Mutating a minibinder against a Streptomyces STAS domain protein

An arginine, long, flexible and positively charged, stood on a helix of the target, a STAS domain-containing protein from Streptomyces. The mostly helical site around it included leucines, serines, threonines, a tyrosine and another arginine.

Target sequence: MDEPVTPSFGTGPHTVRLALTGDLDYDSCAELLERVRRALDDGGEVQELHLDCRELGLVDSMGLSTLLQIHRSACRDGIALHLADVGPALRRLLELTGTYEYLTTPRQYEPPAESGHGRS

Starting minibinder, 66 residues: GPPPRWLNVLRMKPSGEWYAFPYDGALDEKFEELEEEIEDMSEEEAIERFREVAEELGAELRIVYV

Predicted structure:
Amino acid sequence: MDEPVTPSFGTGPHTVRLALTGDLDYDSCAELLERVRRALDDGGEVQELHLDCRELGLVDSMGLSTLLQIHRSACRDGIALHLADVGPALRRLLELTGTYEYLTTPRQYEPPAESGHGRS
Amino acid sequence: GPPPRWLNVLRMKPSGEWYAFPYDGALDEKFEELEEEIEDMSEEEAIERFREVAEELGAELRIVYV
């Protein structure tokens, strides 16, 4: 019976989608971090970050560290991270390292501290 | 939600750094403090500290070298 009483932002949910292509390794990790940071900053009201892994190549330990950093950063900002189309090689790495649940379990986000007036 | 069942810890080969990854975001602040605490510890001391934290949380410690 009770409906959400929090004022809406009037725009609905915002999702940022990034396609991961090629290998994620020592040479490419910094560029990905910058792509993610810029996309989230430009989005403004991002609630979900979707990383599409369908075209992702090999991921080494630096690549794994990068995914972990992205997850932590998104969680700090209340952004839910989703890994889409995880291939067998990446899945195997996540399972062998015990990081699968950590990277796929949404963290609690904090409720908005202010509705309607946060930026003016 | 259910309490965390394990404390997963990674040691990253390229840097030798430790990452501790709880399931529950309410633990993030505790683990940020823990990571600062262990920066100056030996590997054996850090493992012992992770064990103490796991026991406090009622969790099982898993350490993986990557």
């Amino acid at each position: 019976m009770d409906e959400p009483v929090t004022p809406s932002f009037g725009t609905g949910p915002h999702t940022v989608r990034l396609a991961l292509t090629g290998d994620l390794d020592y040479d490419s990790c910094a560029e990905l971090l910058e792509r993610v940071r810029r996309a989230l900053d430009d989005g403004g009201e991002v609630q979900e970050l979707h990383l599409d892994c369908r075209e992702l190549g090999l991921v080494d330990s630096m690549g794994l560290s990068t995914l972990l950093q992205i997850h932590r950063s998104a969680c700090r900002d209340g952004i839910a991270l989703h890994l889409a189309d995880v291939g067998p090689a990446l899945r195997r790495l996540l399972e062998l390292t015990g990081t699968y649940e950590y990277l796929t379990t949404p963290r609690q986000y904090e409720p908005p501290a202010e509705s309607g007036h946060g930026r003016s | 939600g259910p309490p965390p069942r394990w404390l997963n810890v990674l040691r990253m080969k390229p840097s030798g750094e430790w990452y501790a990854f709880p399931y529950d975001g309410a633990l993030d602040e505790k683990f940020e403090e823990l990571e600062e605490e262990i920066e100056d510890m030996s590997e054996e001391e850090a493992i012992e500290r992770f064990r103490e934290v796991a026991e406090e949380l009622g969790a099982e410690l898993r350490i993986v070298y990557v």

All structures were predicted, and every statement about binding was computed from them rather than measured. The starting design had no reliable placement on the target. It served as the first baseline, meaning the best design so far, on which each new design was built.

Design 1, the Leu27→Asp variant, was predicted to bind about as strongly as the baseline. With either a hydrophobic or an acidic side chain at this loop position, the binder found no definite placement, so there were no contacts to compare. Leu27 stayed.

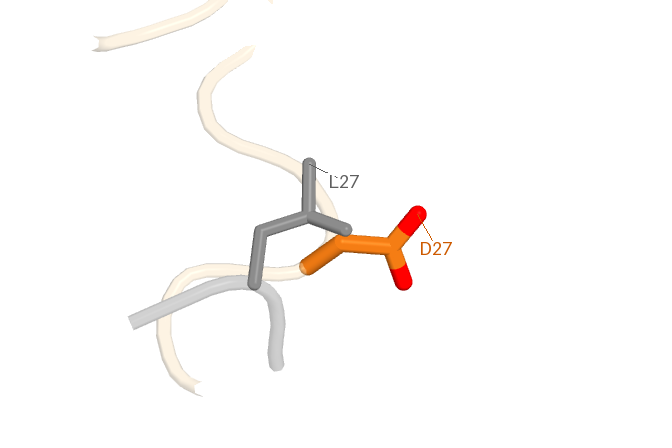
Leu27→Asp, with the old side chain in gray and the new in orange; target residues, blue in these close-ups, are too distant to appear here. These views use one predicted model apiece and draw its polar contacts as dashes; the text follows the consensus of the predictions, so the two can differ.

For design 2, consider Pro22→Lys, which improved predicted binding. The binder now settled on the target, with Lys22, in a loop, just brushing target Tyr102. So light a contact hardly explained the gain. Proline restricts the backbone and lacks an amide hydrogen, so its removal may have let the neighboring residues fit the site. This became the baseline.

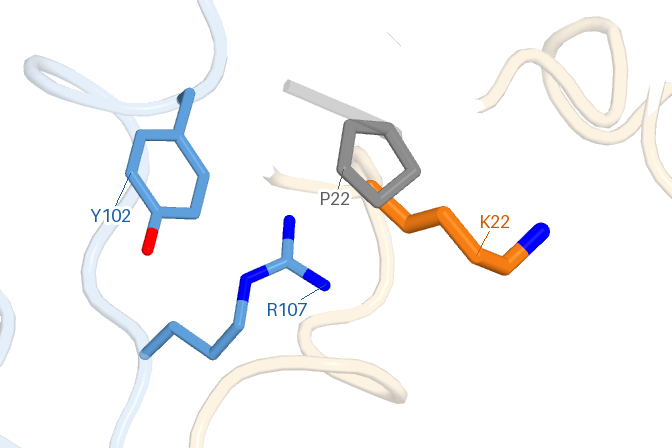
Pro22→Lys, with target Tyr102 and Arg107.

In design 3, the modelled interaction of the Lys13→Leu variant lost strength against the baseline. Binder Lys13 sat in a loop without a consistent target contact, yet leucine there left the binder's placement uncertain. The contacts did not explain the loss, and Lys13 was retained.

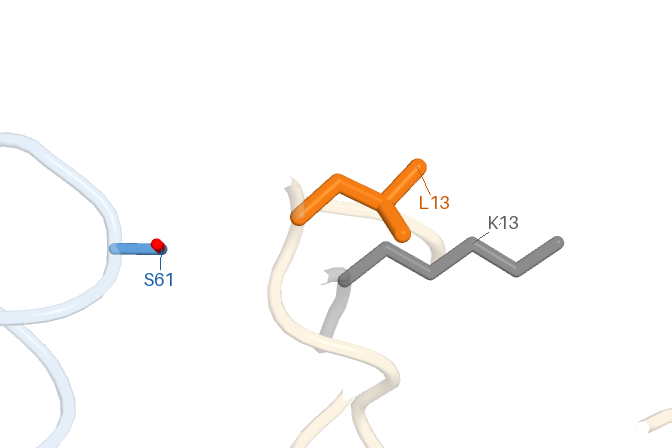
Lys13→Leu, with target Ser61.

Design 4, the Tyr19→Thr variant, was expected to bind far less strongly. Tyr19, on the binder's second strand, had rested against target Leu68 and Arg72, hydrogen bonding to the Leu68 backbone and to Arg72. With threonine, no convincing complex formed. Threonine also carries a hydroxyl, but it probably lacked the reach and broad packing surface of the aromatic ring. Tyr19 stayed.

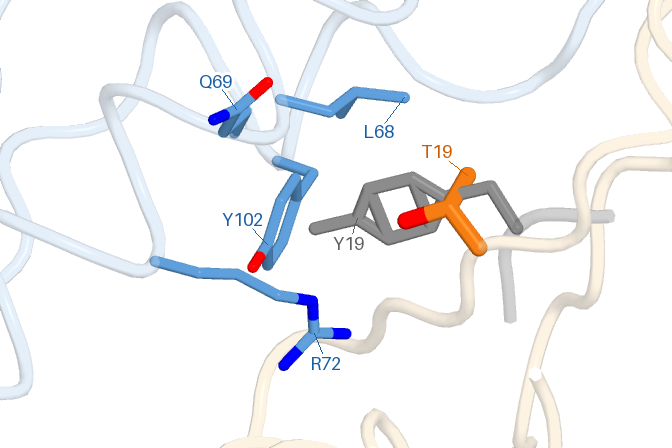
Tyr19→Thr, with target Leu68, Gln69, Arg72 and Tyr102.

Design 5 carried Tyr19→Glu/Tyr23→Val, which greatly worsened predicted binding. Besides the contacts of binder Tyr19, the baseline had loop residue Tyr23 lying against target Glu101 and hydrogen bonding through its backbone to target Arg107. The variant had no dependable placement. Glutamate could in principle pair with target Arg72, but the loss of both rings may have outweighed any attraction. The share due to Val23 was not isolated, and both mutations were dropped.

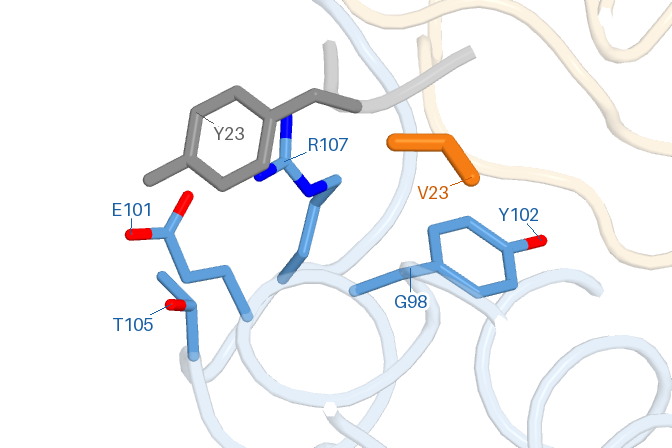
Tyr23→Val, laid onto the earlier design's pose, with target Glu101, Tyr102 and Arg107.

In design 6, the computed interaction of the Met12→Phe/Glu29→Asp variant gained a great deal of strength over the baseline. On the binder's first strand, Met12 had packed only against target Ser65, whereas Phe12 lay across Ser61, Leu64, Ser65 and Leu68. On the binder's first helix, Glu29 had lacked a steady partner, and Asp29 grazed target Arg76. Binder Tyr19 also gained packing and a hydrogen bond with target Tyr102. A broad ring covering the target's leucines seemed a plausible source of the gain, although neither mutation was tested alone. Both entered the baseline.

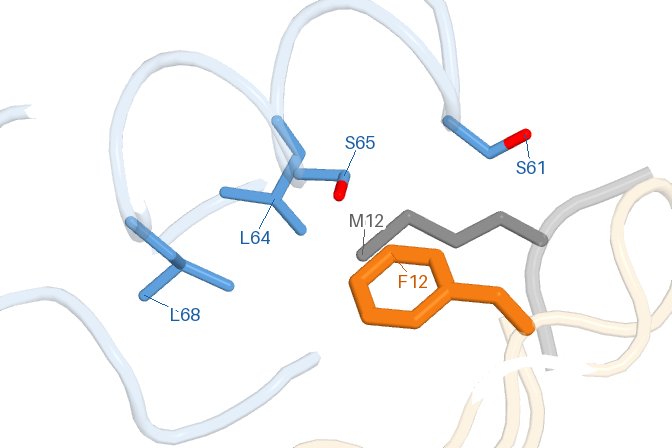
Met12→Phe, with target Ser61, Leu64, Ser65 and Leu68.

Design 7, the Leu27→Asp variant of this new baseline, was predicted to bind far less strongly. Leu27 had made no persistent target contact from its loop, yet with aspartate the binder lost its defined position, for reasons the contacts did not reveal. The same mutation may have looked neutral in design 1 because there was then no settled interface to lose. It was not kept.

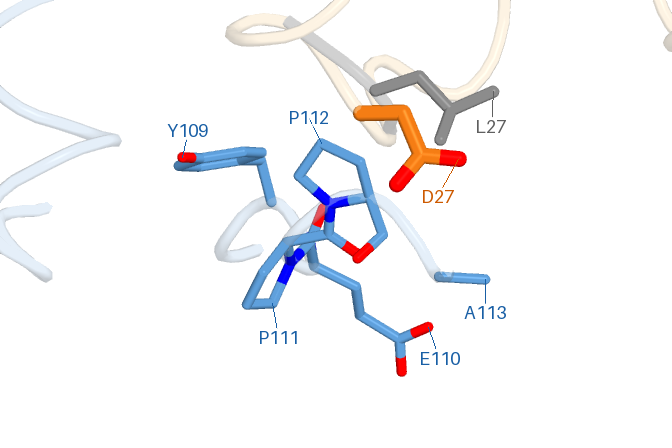
Leu27→Asp, laid onto the earlier design's pose, with target Tyr109 through Ala113.

For design 8, consider Asp24→Leu/Asp29→Asn, which sharply worsened modelled binding. Binder Asp24, in a loop, had no regular partner on the target, and Asp29 had only skimmed target Arg76. The variant could not be placed with confidence. Removing two negative charges may have weakened attraction to the site's arginines or disturbed the binder's own shape. Both aspartates stayed.

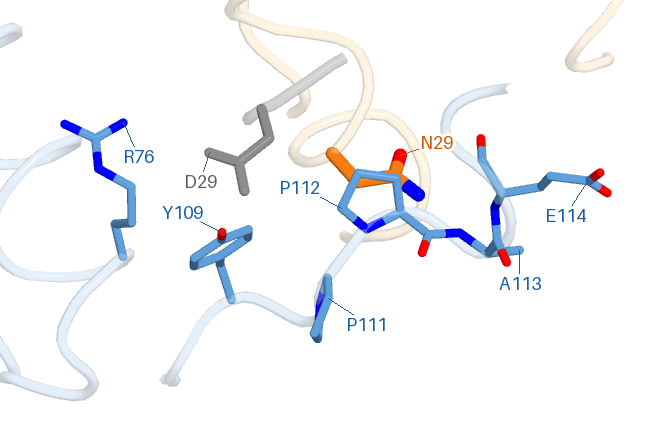
Asp29→Asn, laid onto the earlier design's pose, with target residues including Arg76 and Tyr109.

In design 9, the predicted interaction of the Ala20→Glu/Arg62→Met variant lost much of the baseline's strength. Ala20, on the binder's second strand, had hydrogen bonded through its backbone to target Arg72. Arg62, on the third strand, had lightly touched target Leu96 and Gly98. No reliable complex remained. A backbone bond needs no particular side chain, so these contacts did not identify the responsible mutation. Neither was carried forward.

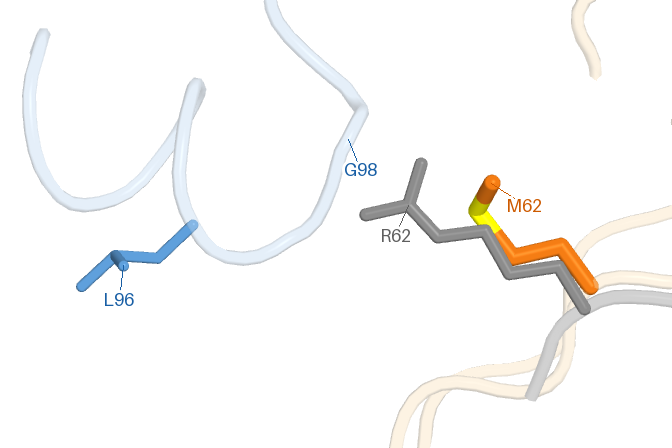
Arg62→Met, laid onto the earlier design's pose, with target Leu96 and Gly98.

Design 10, the Leu27→Phe/Glu32→Asp variant, was expected to bind much more weakly. Binder Leu27 had no steady contact, but Glu32, on the first helix, had packed against target Arg72 and formed a salt bridge with target Arg76. The variant's placement was unresolved. Aspartate keeps the charge but is one carbon shorter, so it may have fallen short of the arginines, though Phe27 could also have contributed. The baseline was unchanged.

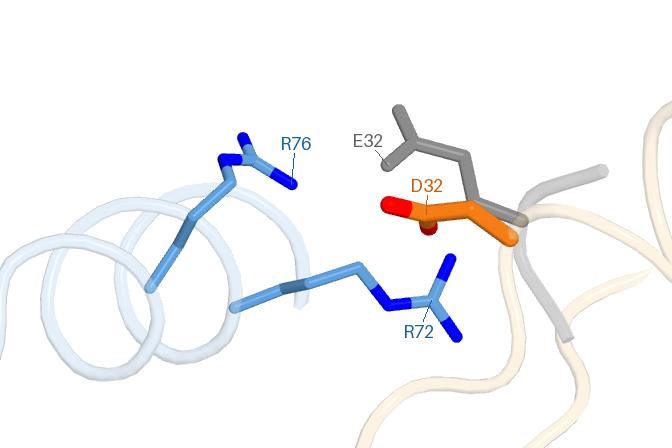
Glu32→Asp, laid onto the earlier design's pose, with target Arg72 and Arg76.

Design 11 carried Phe31→Tyr/Val66→Arg, which greatly worsened computed binding. Phe31, on the binder's first helix, had been in marginal contact with target Arg72, while Val66, ending the third strand, had sat against target Ser61. The binder no longer docked convincingly. A long, charged arginine may have fitted poorly where a compact valine had been, but the added hydroxyl at position 31 could not be ruled out. Both were discarded.

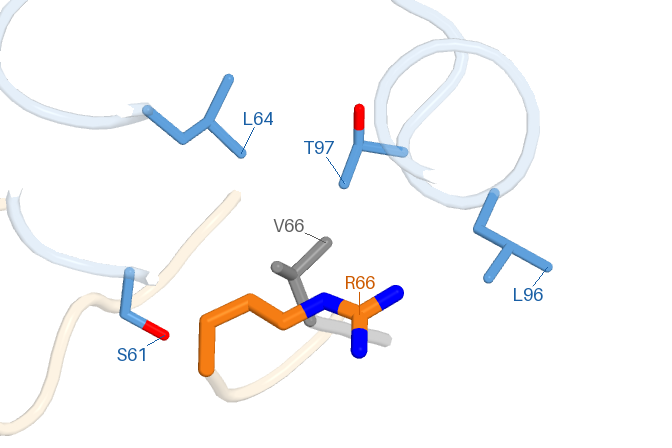
Val66→Arg, with target Ser61, Leu64, Leu96 and Thr97.

In design 12, the modelled interaction of the Ala20→Met/Val66→Gln variant fell far below the baseline in strength. Binder Ala20 had supplied the backbone bond to target Arg72, and Val66 the packing on target Ser61. With longer side chains at both strand positions, no clear binding mode emerged. Crowding at either, or polarity at 66, might have been responsible. Neither mutation was kept.

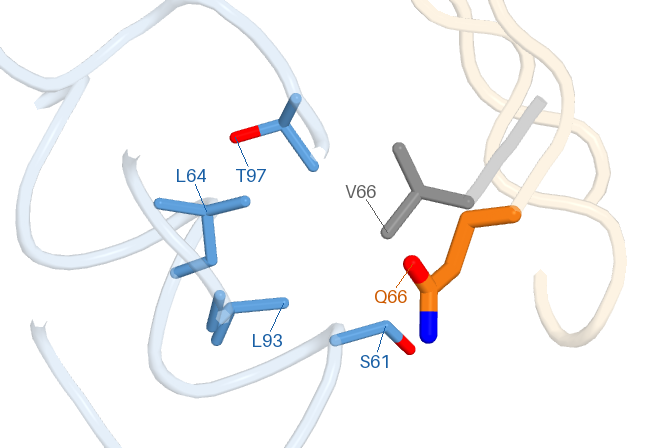
Val66→Gln, laid onto the earlier design's pose, with target Ser61, Leu64, Leu93 and Thr97.

Design 13, the Val66→Ser variant, was predicted to bind far less strongly. Valine's packing against target Ser61 gave way to an uncertain placement of the whole binder. This design isolated position 66, and serine is small, so bulk could not be the whole explanation there. Arginine, glutamine and serine are all more polar than valine and lack its strand-favoring branch at the beta carbon, suggesting that one or both properties mattered. Val66 stayed.

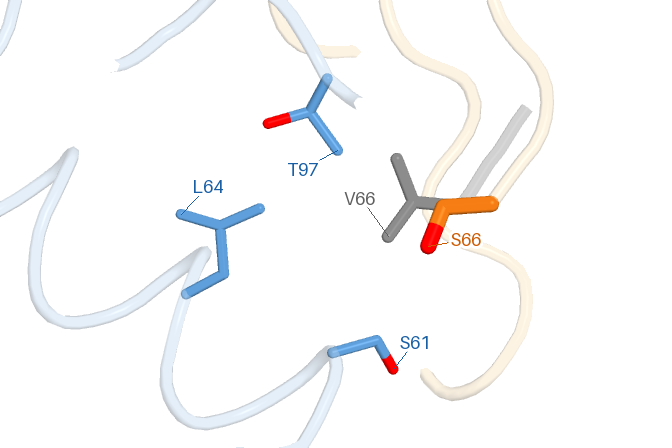
Val66→Ser, laid onto the earlier design's pose, with target Ser61, Leu64 and Thr97.

For design 14, consider Ala26→Leu/Glu32→Lys, which severely worsened predicted binding. Binder Ala26, in a loop, had no lasting target contact, whereas Glu32 had engaged target Arg72 and Arg76. The variant found no trustworthy position. Lysine probably replaced a salt bridge with repulsion, although the effect of Leu26 was not separated. Both mutations were dropped.

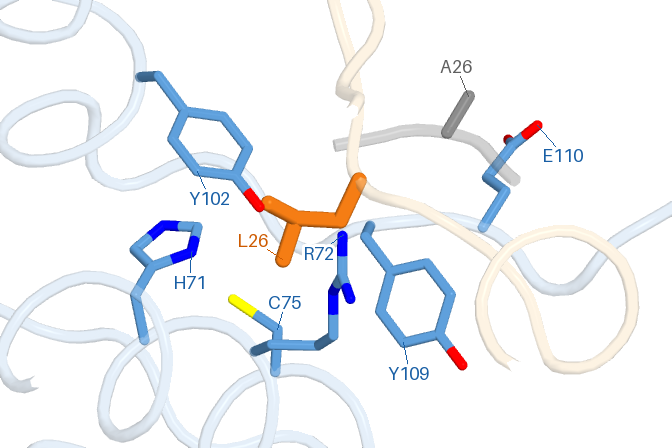
Ala26→Leu, laid onto the earlier design's pose, with target residues including His71, Arg72 and Tyr102.

In design 15, the computed interaction of the Ala20→Val/Leu27→Glu variant gained strength over the baseline. Binder Val20 kept the backbone hydrogen bond to target Arg72, and Glu27, like leucine before it, had no steady contact. The changes lay elsewhere. Binder Tyr23 gained a backbone-to-backbone hydrogen bond with target Tyr102, binder Asp28 packed against that same tyrosine, and binder Arg62 hydrogen bonded to the backbone of target Leu96. Binder Tyr19 lost its bond to the target Leu68 backbone. Valine may have steadied the strand, or glutamate may have shifted the loop, but neither could be credited alone. Both entered the baseline.

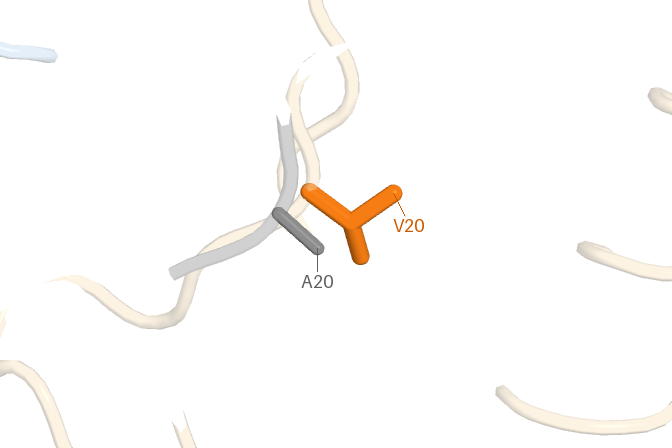
Ala20→Val, with no target residue near enough to be drawn.

Design 16, the Glu35→Tyr variant, was expected to bind far less strongly. Glu35, on the binder's first helix, had formed a salt bridge with target Arg72, and with tyrosine the complex was no longer well defined. A bulky neutral ring apparently could not replace that charge pairing. Glu35 was retained.

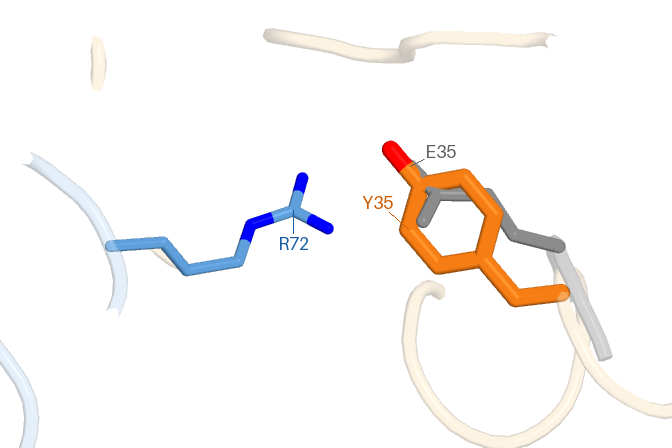
Glu35→Tyr, laid onto the earlier design's pose, with target Arg72.

The best overall was design 15, carrying Met12→Phe/Ala20→Val/Pro22→Lys/Leu27→Glu/Glu29→Asp. It had a confidently modelled interface and far better predicted binding than the start.

Final sequence: GPPPRWLNVLRFKPSGEWYVFKYDGAEDDKFEELEEEIEDMSEEEAIERFREVAEELGAELRIVYV

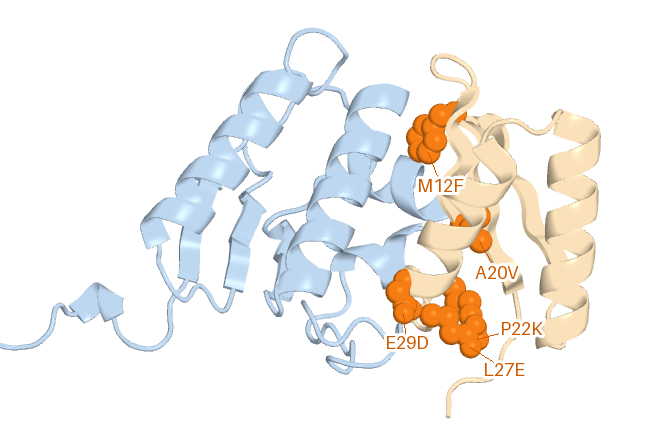
The whole final complex, with the target pale blue, the binder pale orange and side chains that differ from the start as orange spheres.

The predictions favored a binder that surrounded target Arg72 with acidic side chains. Binder Asp28 and Glu35 formed salt bridges with it, while Glu32 packed against it and paired with target Arg76. They also favored aromatic rings across the helical surface: binder Phe12 by target Leu64 and Leu68, Tyr19 among target Leu68, Arg72 and Tyr102, Phe21 on target Gly98, Thr99 and Tyr102, and Tyr23 on target Glu101. Aliphatic residues completed the packing, with binder Leu10 and Val64 on target Thr97 and Val66 on target Ser61, while the binder's Val20 backbone and Arg62 added hydrogen bonds. Binder positions 10, 21, 28 and 64 were never varied, so their roles rested on modelled contacts alone.

Single mutations argued against leucine at binder position 13, threonine at 19, proline at 22, aspartate at 27 once an interface had formed, tyrosine at 35 and a polar serine at 66. Less certainly, because the mutations came in pairs, the predictions also disfavored shortening Glu32, reversing its charge or removing the aspartates at 24 and 29.